The target is a heavy-metal-associated domain-containing protein from Actinomycetota, possibly a single domain of it.

Target sequence: MDEFVLGVTGMDCGACERRIEVSLGKVAGVRRVFADHDANQVRVVLDQGGSEAAVRATITAAGFQVKL

Starting antibody Fv, with heavy (HC) and light (LC) chains each numbered sequentially: VH: QVQLVQSGAEVKKPGSSVKVSCKASGGTYSDNQISWVRQAPGQGLEWMGWIDLTDSLKNYAQKFQGRVIITADESSNTAYMELNSLKSEDTAVYYCAKDGYYYDSSGNIIPIPGFSIWGQGTMVTVSS VL: DIVLTQTPLSLPVSLGDQASISCRSSQSLLQFFGNQKLHWYLQKPGQSPKLLIYKVSTRLSGVPDRFSGSGSGTDFTLKISRVEAEDLGVYFCSQDVTGTQITFGAGTKLELK

Structure prediction before any mutation:
Amino acid sequence: MDEFVLGVTGMDCGACERRIEVSLGKVAGVRRVFADHDANQVRVVLDQGGSEAAVRATITAAGFQVKL
Amino acid sequence: QVQLVQSGAEVKKPGSSVKVSCKASGGTYSDNQISWVRQAPGQGLEWMGWIDLTDSLKNYAQKFQGRVIITADESSNTAYMELNSLKSEDTAVYYCAKDGYYYDSSGNIIPIPGFSIWGQGTMVTVSS
Amino acid sequence: DIVLTQTPLSLPVSLGDQASISCRSSQSLLQFFGNQKLHWYLQKPGQSPKLLIYKVSTRLSGVPDRFSGSGSGTDFTLKISRVEAEDLGVYFCSQDVTGTQITFGAGTKLELK
Repeated sequence: MDEFVLGVTGMDCGACERRIEVSLGKVAGVRRVFADHDANQVRVVLDQGGSEAAVRATITAAGFQVKL
Repeated sequence: QVQLVQSGAEVKKPGSSVKVSCKASGGTYSDNQISWVRQAPGQGLEWMGWIDLTDSLKNYAQKFQGRVIITADESSNTAYMELNSLKSEDTAVYYCAKDGYYYDSSGNIIPIPGFSIWGQGTMVTVSS
Repeated sequence: DIVLTQTPLSLPVSLGDQASISCRSSQSLLQFFGNQKLHWYLQKPGQSPKLLIYKVSTRLSGVPDRFSGSGSGTDFTLKISRVEAEDLGVYFCSQDVTGTQITFGAGTKLELK
């Protein structure tokens, strides 16, 4: 099980958090997602088959900007 | 100020379907999500799901997965909740609800987590 | 899903009493970022629910300061320092920790003795 935190900008409300959480929940291998617009961060817990690259791509496709 | 106005009360037979509408007016451009919450007589609140009106991204409560269909018409700023295969235990008031906001002293829009904006509720009665 | 258990289910009071309502979560609501998305609503008979307190302790504008929220982790409390007639009704707690499965407590009815 892998766990990491991404810097994410463009989240300005709780609805943005919900959008990211639902979008990432559909990504294969994503076990848990926590988004916080005040912190500009998204925490992701991956199962063994999960891909951080797929997570980053999904956040970008949802209209948000991923740092580092 | 955002207002949510719902369609009128309905009486349905078991096995049929109901579709309730919720029109948002005066909406904020930064938050287009509408949730559906129901309440059986004398009972608590059950969240059913939400939809984003801009692209119809949605999520359903596990209890209602497979029976509920939530849709949106962005041009009319309206969400719909359809519940299929109705049973007597689906008799309830169905609410739409959304997060609110306020303006700070500098004029910025500050979102309020939690449902501060509610529709008036739609009574759906399921009886044979 | 996160289950919220409210106690008591019925709370008889006299006007002017202090009232205290408990909401217990089946899982900790403490997340990596420290925020706890635990909210309190009041529903009066024949009305839609109204948000009172969000994120454990922040009162919505217009909510009297006799209402206070507190707690952390799994245990949360709503207190009313001096109950007024307008405070009677059913109180619900809710959680929106991940936004994928929002849940409510069963409610606590605040009513006159």

All structures and effects described here come from comparing computed predictions, and none is measured.

For candidate 1, LC F32Y/F33W/T98Q, predicted binding to the target improves. LC Tyr32 keeps the contact with target Arg43 and also reaches Val5. In the same loop, CDR-L1, the larger LC Trp33 covers target Phe34, Asp36, Gln41 and Arg43 as phenylalanine did, trades Val42 for Ala35 and Ala39, and hydrogen-bonds to Gln41. In CDR-L3, LC Gln98 retains threonine's contact with target Phe34 and adds a hydrogen bond to the Val33 backbone. Broader coverage and polar pairing on the target's strands may both contribute. All three changes enter the baseline.

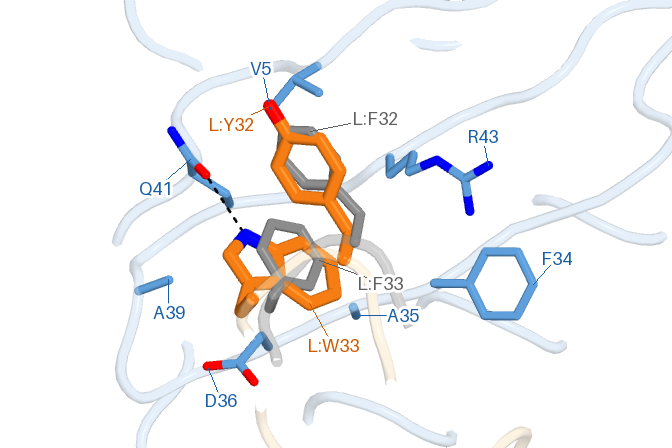
LC F33W and F32Y are shown with target Val5, Phe34, Asp36, Gln41 and Arg43, with old side chains gray, new ones orange and target residues blue. These views use one predicted model apiece and draw its polar contacts as dashes; some don't hold up in repeat predictions, and the text doesn't count them.

For candidate 2, HC S30L/D52N/K58L, the predicted affinity declines sharply. The complex cannot be modelled reliably, so the new contacts are unknown. In the baseline, HC Ser30 and Lys58 only graze the target, whereas HC Asp52 in CDR-H2 forms a salt bridge with target Arg19. Losing that charge is a plausible cause, though it is not tested alone. The baseline stands.

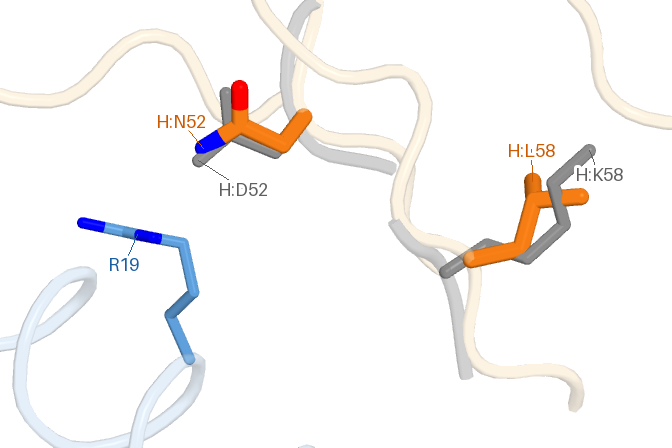
HC D52N and K58L are shown with target Arg19.

Candidate 3, HC D55F with LC Q98E, is strongly impaired in modelled binding. No dependable binding geometry emerges. Phenylalanine cannot reproduce the salt bridge from HC Asp55 to target Arg19, and LC Glu98 would bring a negative charge near target Glu21. Either could be costly, and neither is kept.

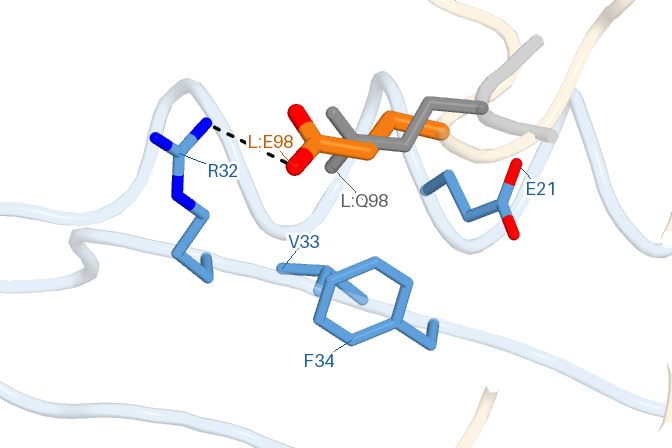
LC Q98E is shown with target Glu21, Arg32, Val33 and Phe34.

With HC D99S and LC W33F/T100M included, candidate 4 is expected to fall far short of the baseline. Its placement on the target is uncertain. The changes remove the salt bridge from HC Asp99 in CDR-H3 to target Arg18, take away the LC Trp33 hydrogen bond to target Gln41, and lengthen the side chain that meets target Val22. Their effects cannot be separated, and the set is dropped.

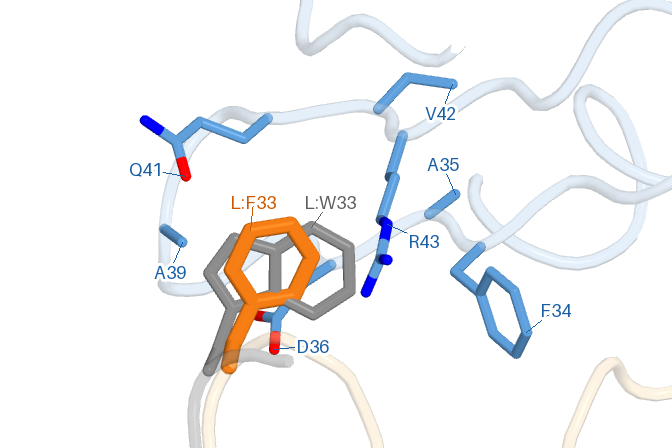
LC W33F is shown with target Phe34, Asp36, Gln41 and Arg43.

Incorporating LC K37N, in candidate 5, is predicted to reduce affinity greatly. LC Lys37 in CDR-L1 forms a salt bridge with Glu17 on the target's helix, and without it the model finds no convincing arrangement of the complex. Asparagine is shorter and neutral, which suggests that this site needs lysine's reach, its charge or both. Lysine stays.

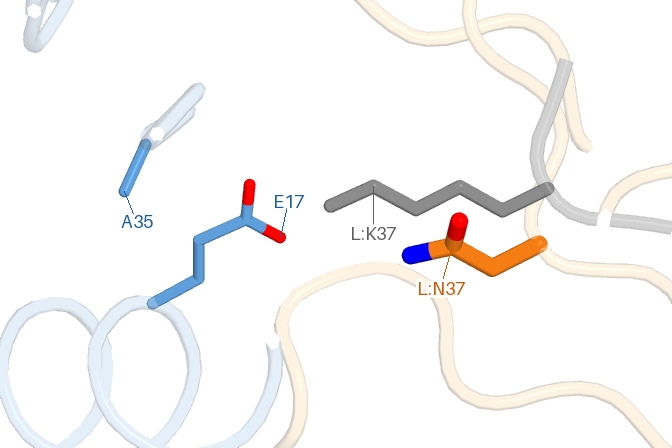
LC K37N is shown with target Glu17 and Ala35.

For candidate 6, HC Q33D, computed binding improves greatly. HC Gln33 in CDR-H1 hydrogen-bonds to target Arg18 and the Ala15 backbone, whereas aspartate keeps only the packing against Ala15. Elsewhere, HC Trp50 gains contact with target Arg19, and HC Leu57 and the HC Lys58 backbone engage target Lys26. HC Asp31 and Pro111 lose touch with target Ala15 and Cys13, respectively. The local contacts do not explain the gain, but a short acidic side chain may suit the positive surroundings of target Arg18 and Arg19, even without a direct salt bridge. This becomes the baseline.

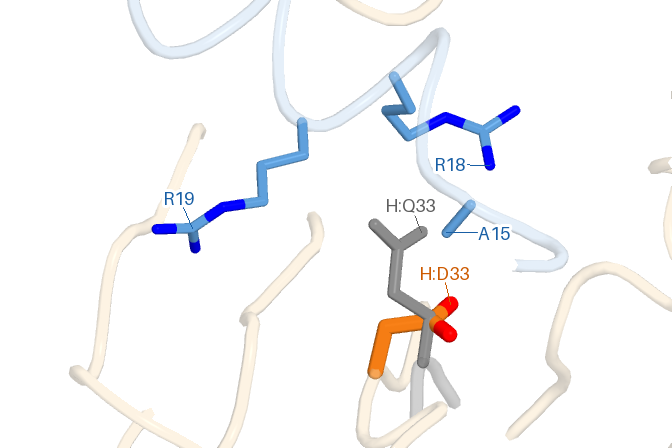
HC Q33D is shown with target Ala15, Arg18 and Arg19.

For candidate 7, LC Q98L, the modelled affinity declines. Both side chains rest against target Phe34. LC Gln31 gains contact with that ring as LC Val97 loses it, and target Glu21 exchanges a hydrogen bond from the LC Gly99 backbone for a salt bridge with LC Lys37. These trades give no clear explanation. Leucine may suit a polar strand edge poorly, although glutamine's earlier bond to target Val33 is not seen in this baseline either. Glutamine is retained.

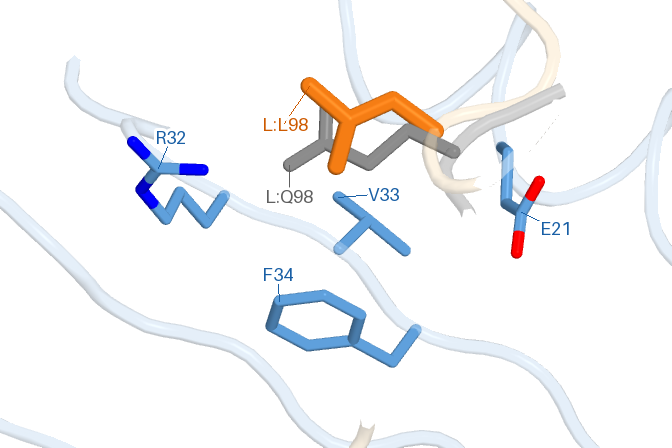
LC Q98L is shown with target Glu21, Arg32, Val33 and Phe34.

In predicted binding, candidate 8, LC W33Y, is impaired. Tyrosine preserves the hydrogen bond to target Gln41 and the contact with Ala39, but no longer covers Phe34, Ala35, Asp36 or Arg43. Farther away, LC Thr100 gains target Glu21 and HC Ile109 loses target Cys13. The hydrogen bond alone appears insufficient, and the breadth of the indole ring probably matters. The baseline keeps tryptophan.

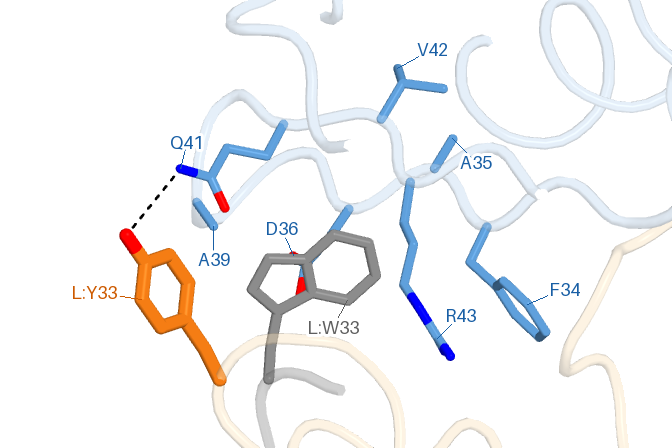
LC W33Y is shown with target Phe34, Asp36, Ala39, Gln41 and Arg43.

Carrying HC S30N and LC V97W, candidate 9 is expected to outbind the baseline. HC Asn30 in CDR-H1 reaches target Cys13, where serine makes no lasting contact. LC Trp97 in CDR-L3 keeps valine's contact with target Phe34 and extends to Arg32, a pair well suited to a large aromatic ring. LC Gln31, Gln98 and Lys37 also pick up target Phe34, Arg32 and Glu21, respectively, while LC Asn35 loses its hydrogen bond to target Asp36. Either change may account for the gain, and both are carried forward.

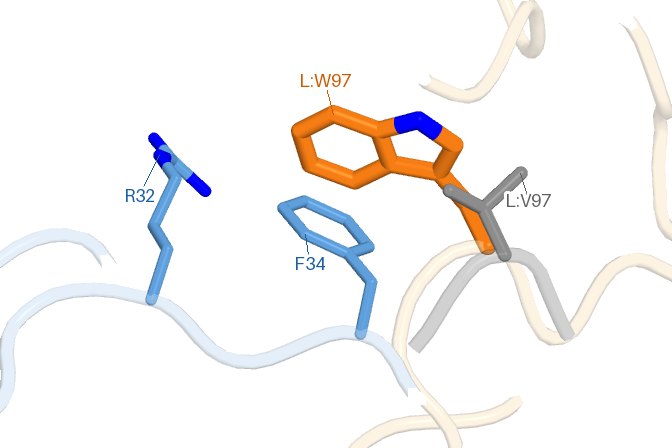
LC V97W is shown with target Arg32 and Phe34.

Incorporating LC Y32F/W33F/Q98T, in candidate 10, lowers the computed affinity. These changes restore the starting residues. LC Phe32 touches target Val5 and Arg43 just as tyrosine does. LC Phe33, however, keeps only target Asp36, Gln41 and Arg43 and makes no hydrogen bond. LC Thr98 merely brushes the strand where glutamine contacts target Arg32 and Phe34 and bonds to the Val33 backbone. The contacts thus point to LC positions 33 and 98, and the baseline is unchanged.

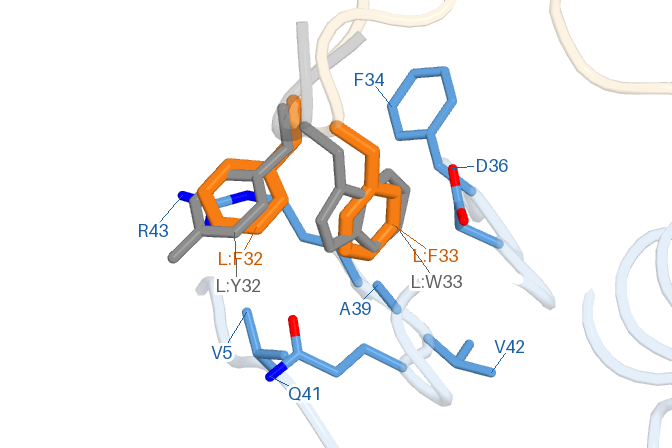
LC W33F and Y32F are shown with target Val5, Phe34, Asp36, Gln41 and Arg43.

For candidate 11, HC D33N/D52M/P111G, binding is predicted to deteriorate severely. HC Asn33 gains a hydrogen bond to target Arg18, and HC Met52 lies against target Ala15 and Arg19 in place of the Arg19 salt bridge. HC Gly111 gives up proline's contacts with target Gly14 and His37, and CDR-H2 loses its hold on target Lys26. Removing two acids near the arginines and loosening CDR-H3 could each outweigh the new contacts. None of the changes is adopted.

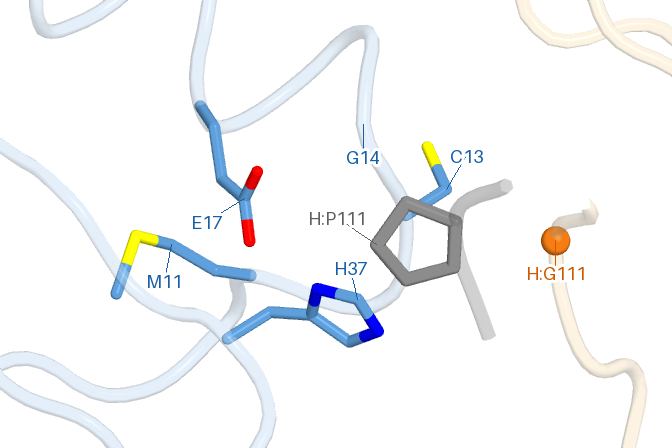
HC P111G is shown with target Cys13, Gly14 and His37.

For candidate 12, HC N30F with LC K55M, the predicted affinity falls steeply. Neither new side chain engages the target consistently. The HC Asn30 contact with target Cys13 disappears, as does the salt bridge from LC Lys55 in CDR-L2 to target Asp38, which uncharged methionine cannot form. HC Ile109 also parts from target Asp12 and Cys13. Added hydrophobicity seems to offer nothing in return, and the baseline stands.

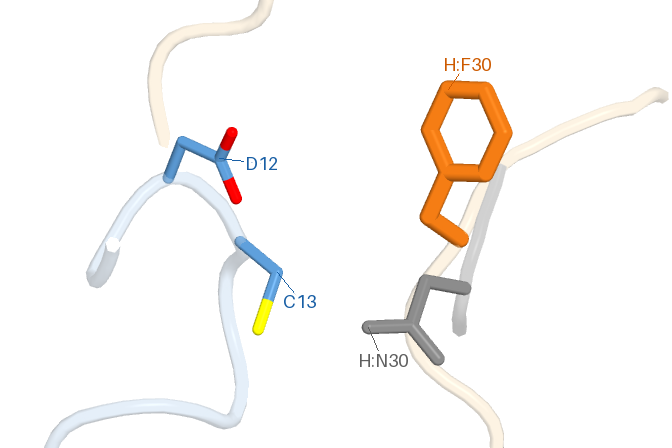
HC N30F is shown with target Asp12 and Cys13.

Candidate 13, HC L57E/I109R with LC G99N, is heavily impaired in modelled binding. HC Glu57 forms a salt bridge with target Lys26 but abandons leucine's packing against Arg19 and Val22. HC Arg109 replaces contact with target Asp12 and Cys13 by a hydrogen bond to the Asp12 backbone. LC Asn99 adds side-chain interactions with target Arg18 and Glu21, which glycine binds through its backbone. The new polar bonds may not repay the lost nonpolar packing, and the set is discarded.

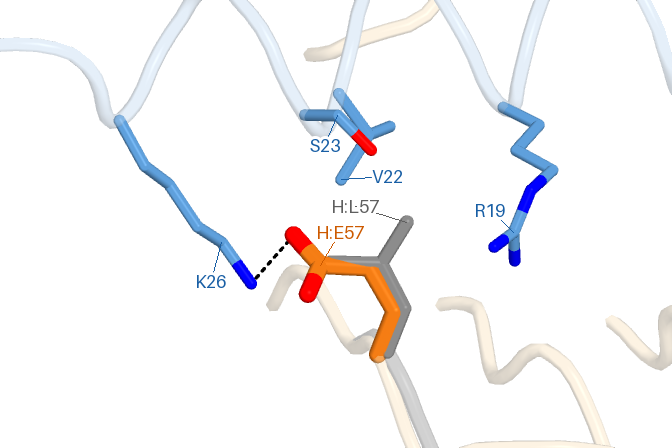
HC L57E is shown with target Arg19, Val22 and Lys26.

With HC D99E and LC W33F/Q98T included, candidate 14 is expected to underperform the baseline. HC Glu99 preserves the salt bridge with target Arg18 but loses contact with Ala15. LC Phe33 covers most of tryptophan's footprint this time, yet lacks the hydrogen bond to target Gln41. LC Thr98 keeps only target Phe34. The same LC pair appears in candidate 10, which suggests that it contributes to both declines and leaves the effect of glutamate unresolved. The changes are not kept.

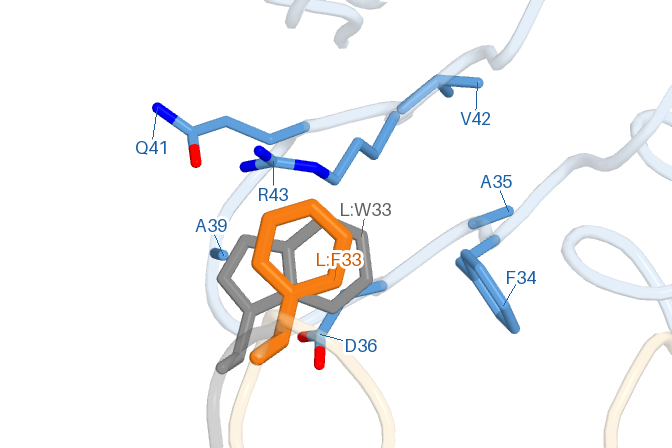
LC W33F is shown with target Phe34, Asp36, Gln41 and Arg43.

Incorporating HC P111W/F115D and LC N35Y, in candidate 15, is predicted to reduce affinity substantially. HC Trp111 adds target Cys13 to proline's contacts with Gly14 and His37, and LC Tyr35 gains a hydrogen bond to target Glu17. HC position 115 stays marginal to target Arg18. However, HC Ile109 loses target Asp12 and Cys13, and HC Asp99 loses target Ala15. A bulky ring in place of proline, or a charge in place of phenylalanine, may reshape CDR-H3. The baseline is retained.

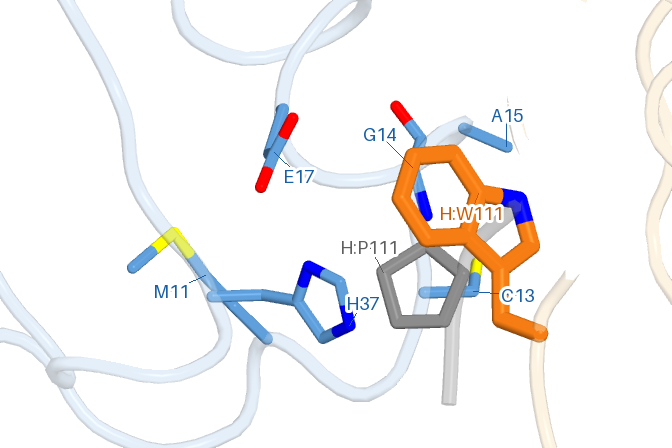
HC P111W is shown with target Cys13, Gly14 and His37.

The best design overall is candidate 9, which carries HC S30N/Q33D and LC F32Y/F33W/V97W/T98Q. Its interface is modelled with confidence, and its predicted binding is far better than that of the starting antibody.

Final sequence: VH: QVQLVQSGAEVKKPGSSVKVSCKASGGTYNDNDISWVRQAPGQGLEWMGWIDLTDSLKNYAQKFQGRVIITADESSNTAYMELNSLKSEDTAVYYCAKDGYYYDSSGNIIPIPGFSIWGQGTMVTVSS VL: DIVLTQTPLSLPVSLGDQASISCRSSQSLLQYWGNQKLHWYLQKPGQSPKLLIYKVSTRLSGVPDRFSGSGSGTDFTLKISRVEAEDLGVYFCSQDWQGTQITFGAGTKLELK

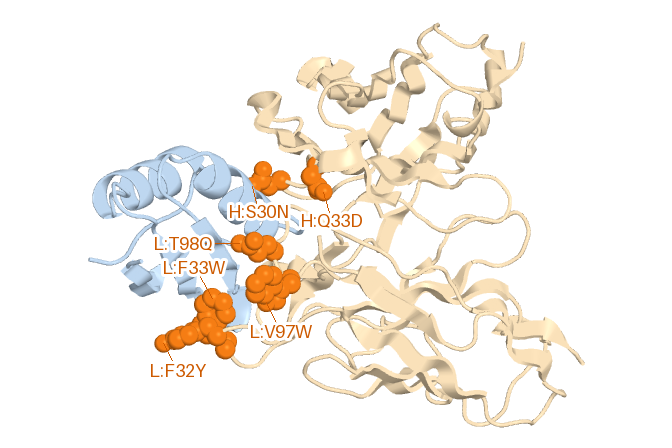
The whole final complex is shown with the target pale blue, the binder pale orange and the side chains that differ from the start as orange spheres.

The predictions favor a binder that matches the target's charges. Target Arg18 and Arg19 call for acids at HC 52, 55 and 99 and LC 96, with a further aspartate nearby at HC 33. Target Glu17 and Glu21 pair with LC Lys37, and target Asp38 with LC Lys55. Single changes support HC Asp33 and LC Lys37, while the others rest on contacts or combined changes.

On the target's strands, around Arg32, Phe34, Gln41 and Arg43, the predictions favor broad aromatic coverage with hydrogen bonding: tryptophan at LC 33, glutamine at LC 98 and, less certainly, tryptophan at LC 97. Nonpolar HC Trp50 and Leu57 cover target Val22, while HC Asn30, Ile109 and Pro111 meet the loop from target Asp12 to Gly14.

The changes to avoid are neutralizing salt-bridge partners, shrinking LC Trp33 and substituting leucine for LC Gln98. Combined changes also caution against trading nonpolar packing for charge or replacing HC Pro111, even when new contacts appear.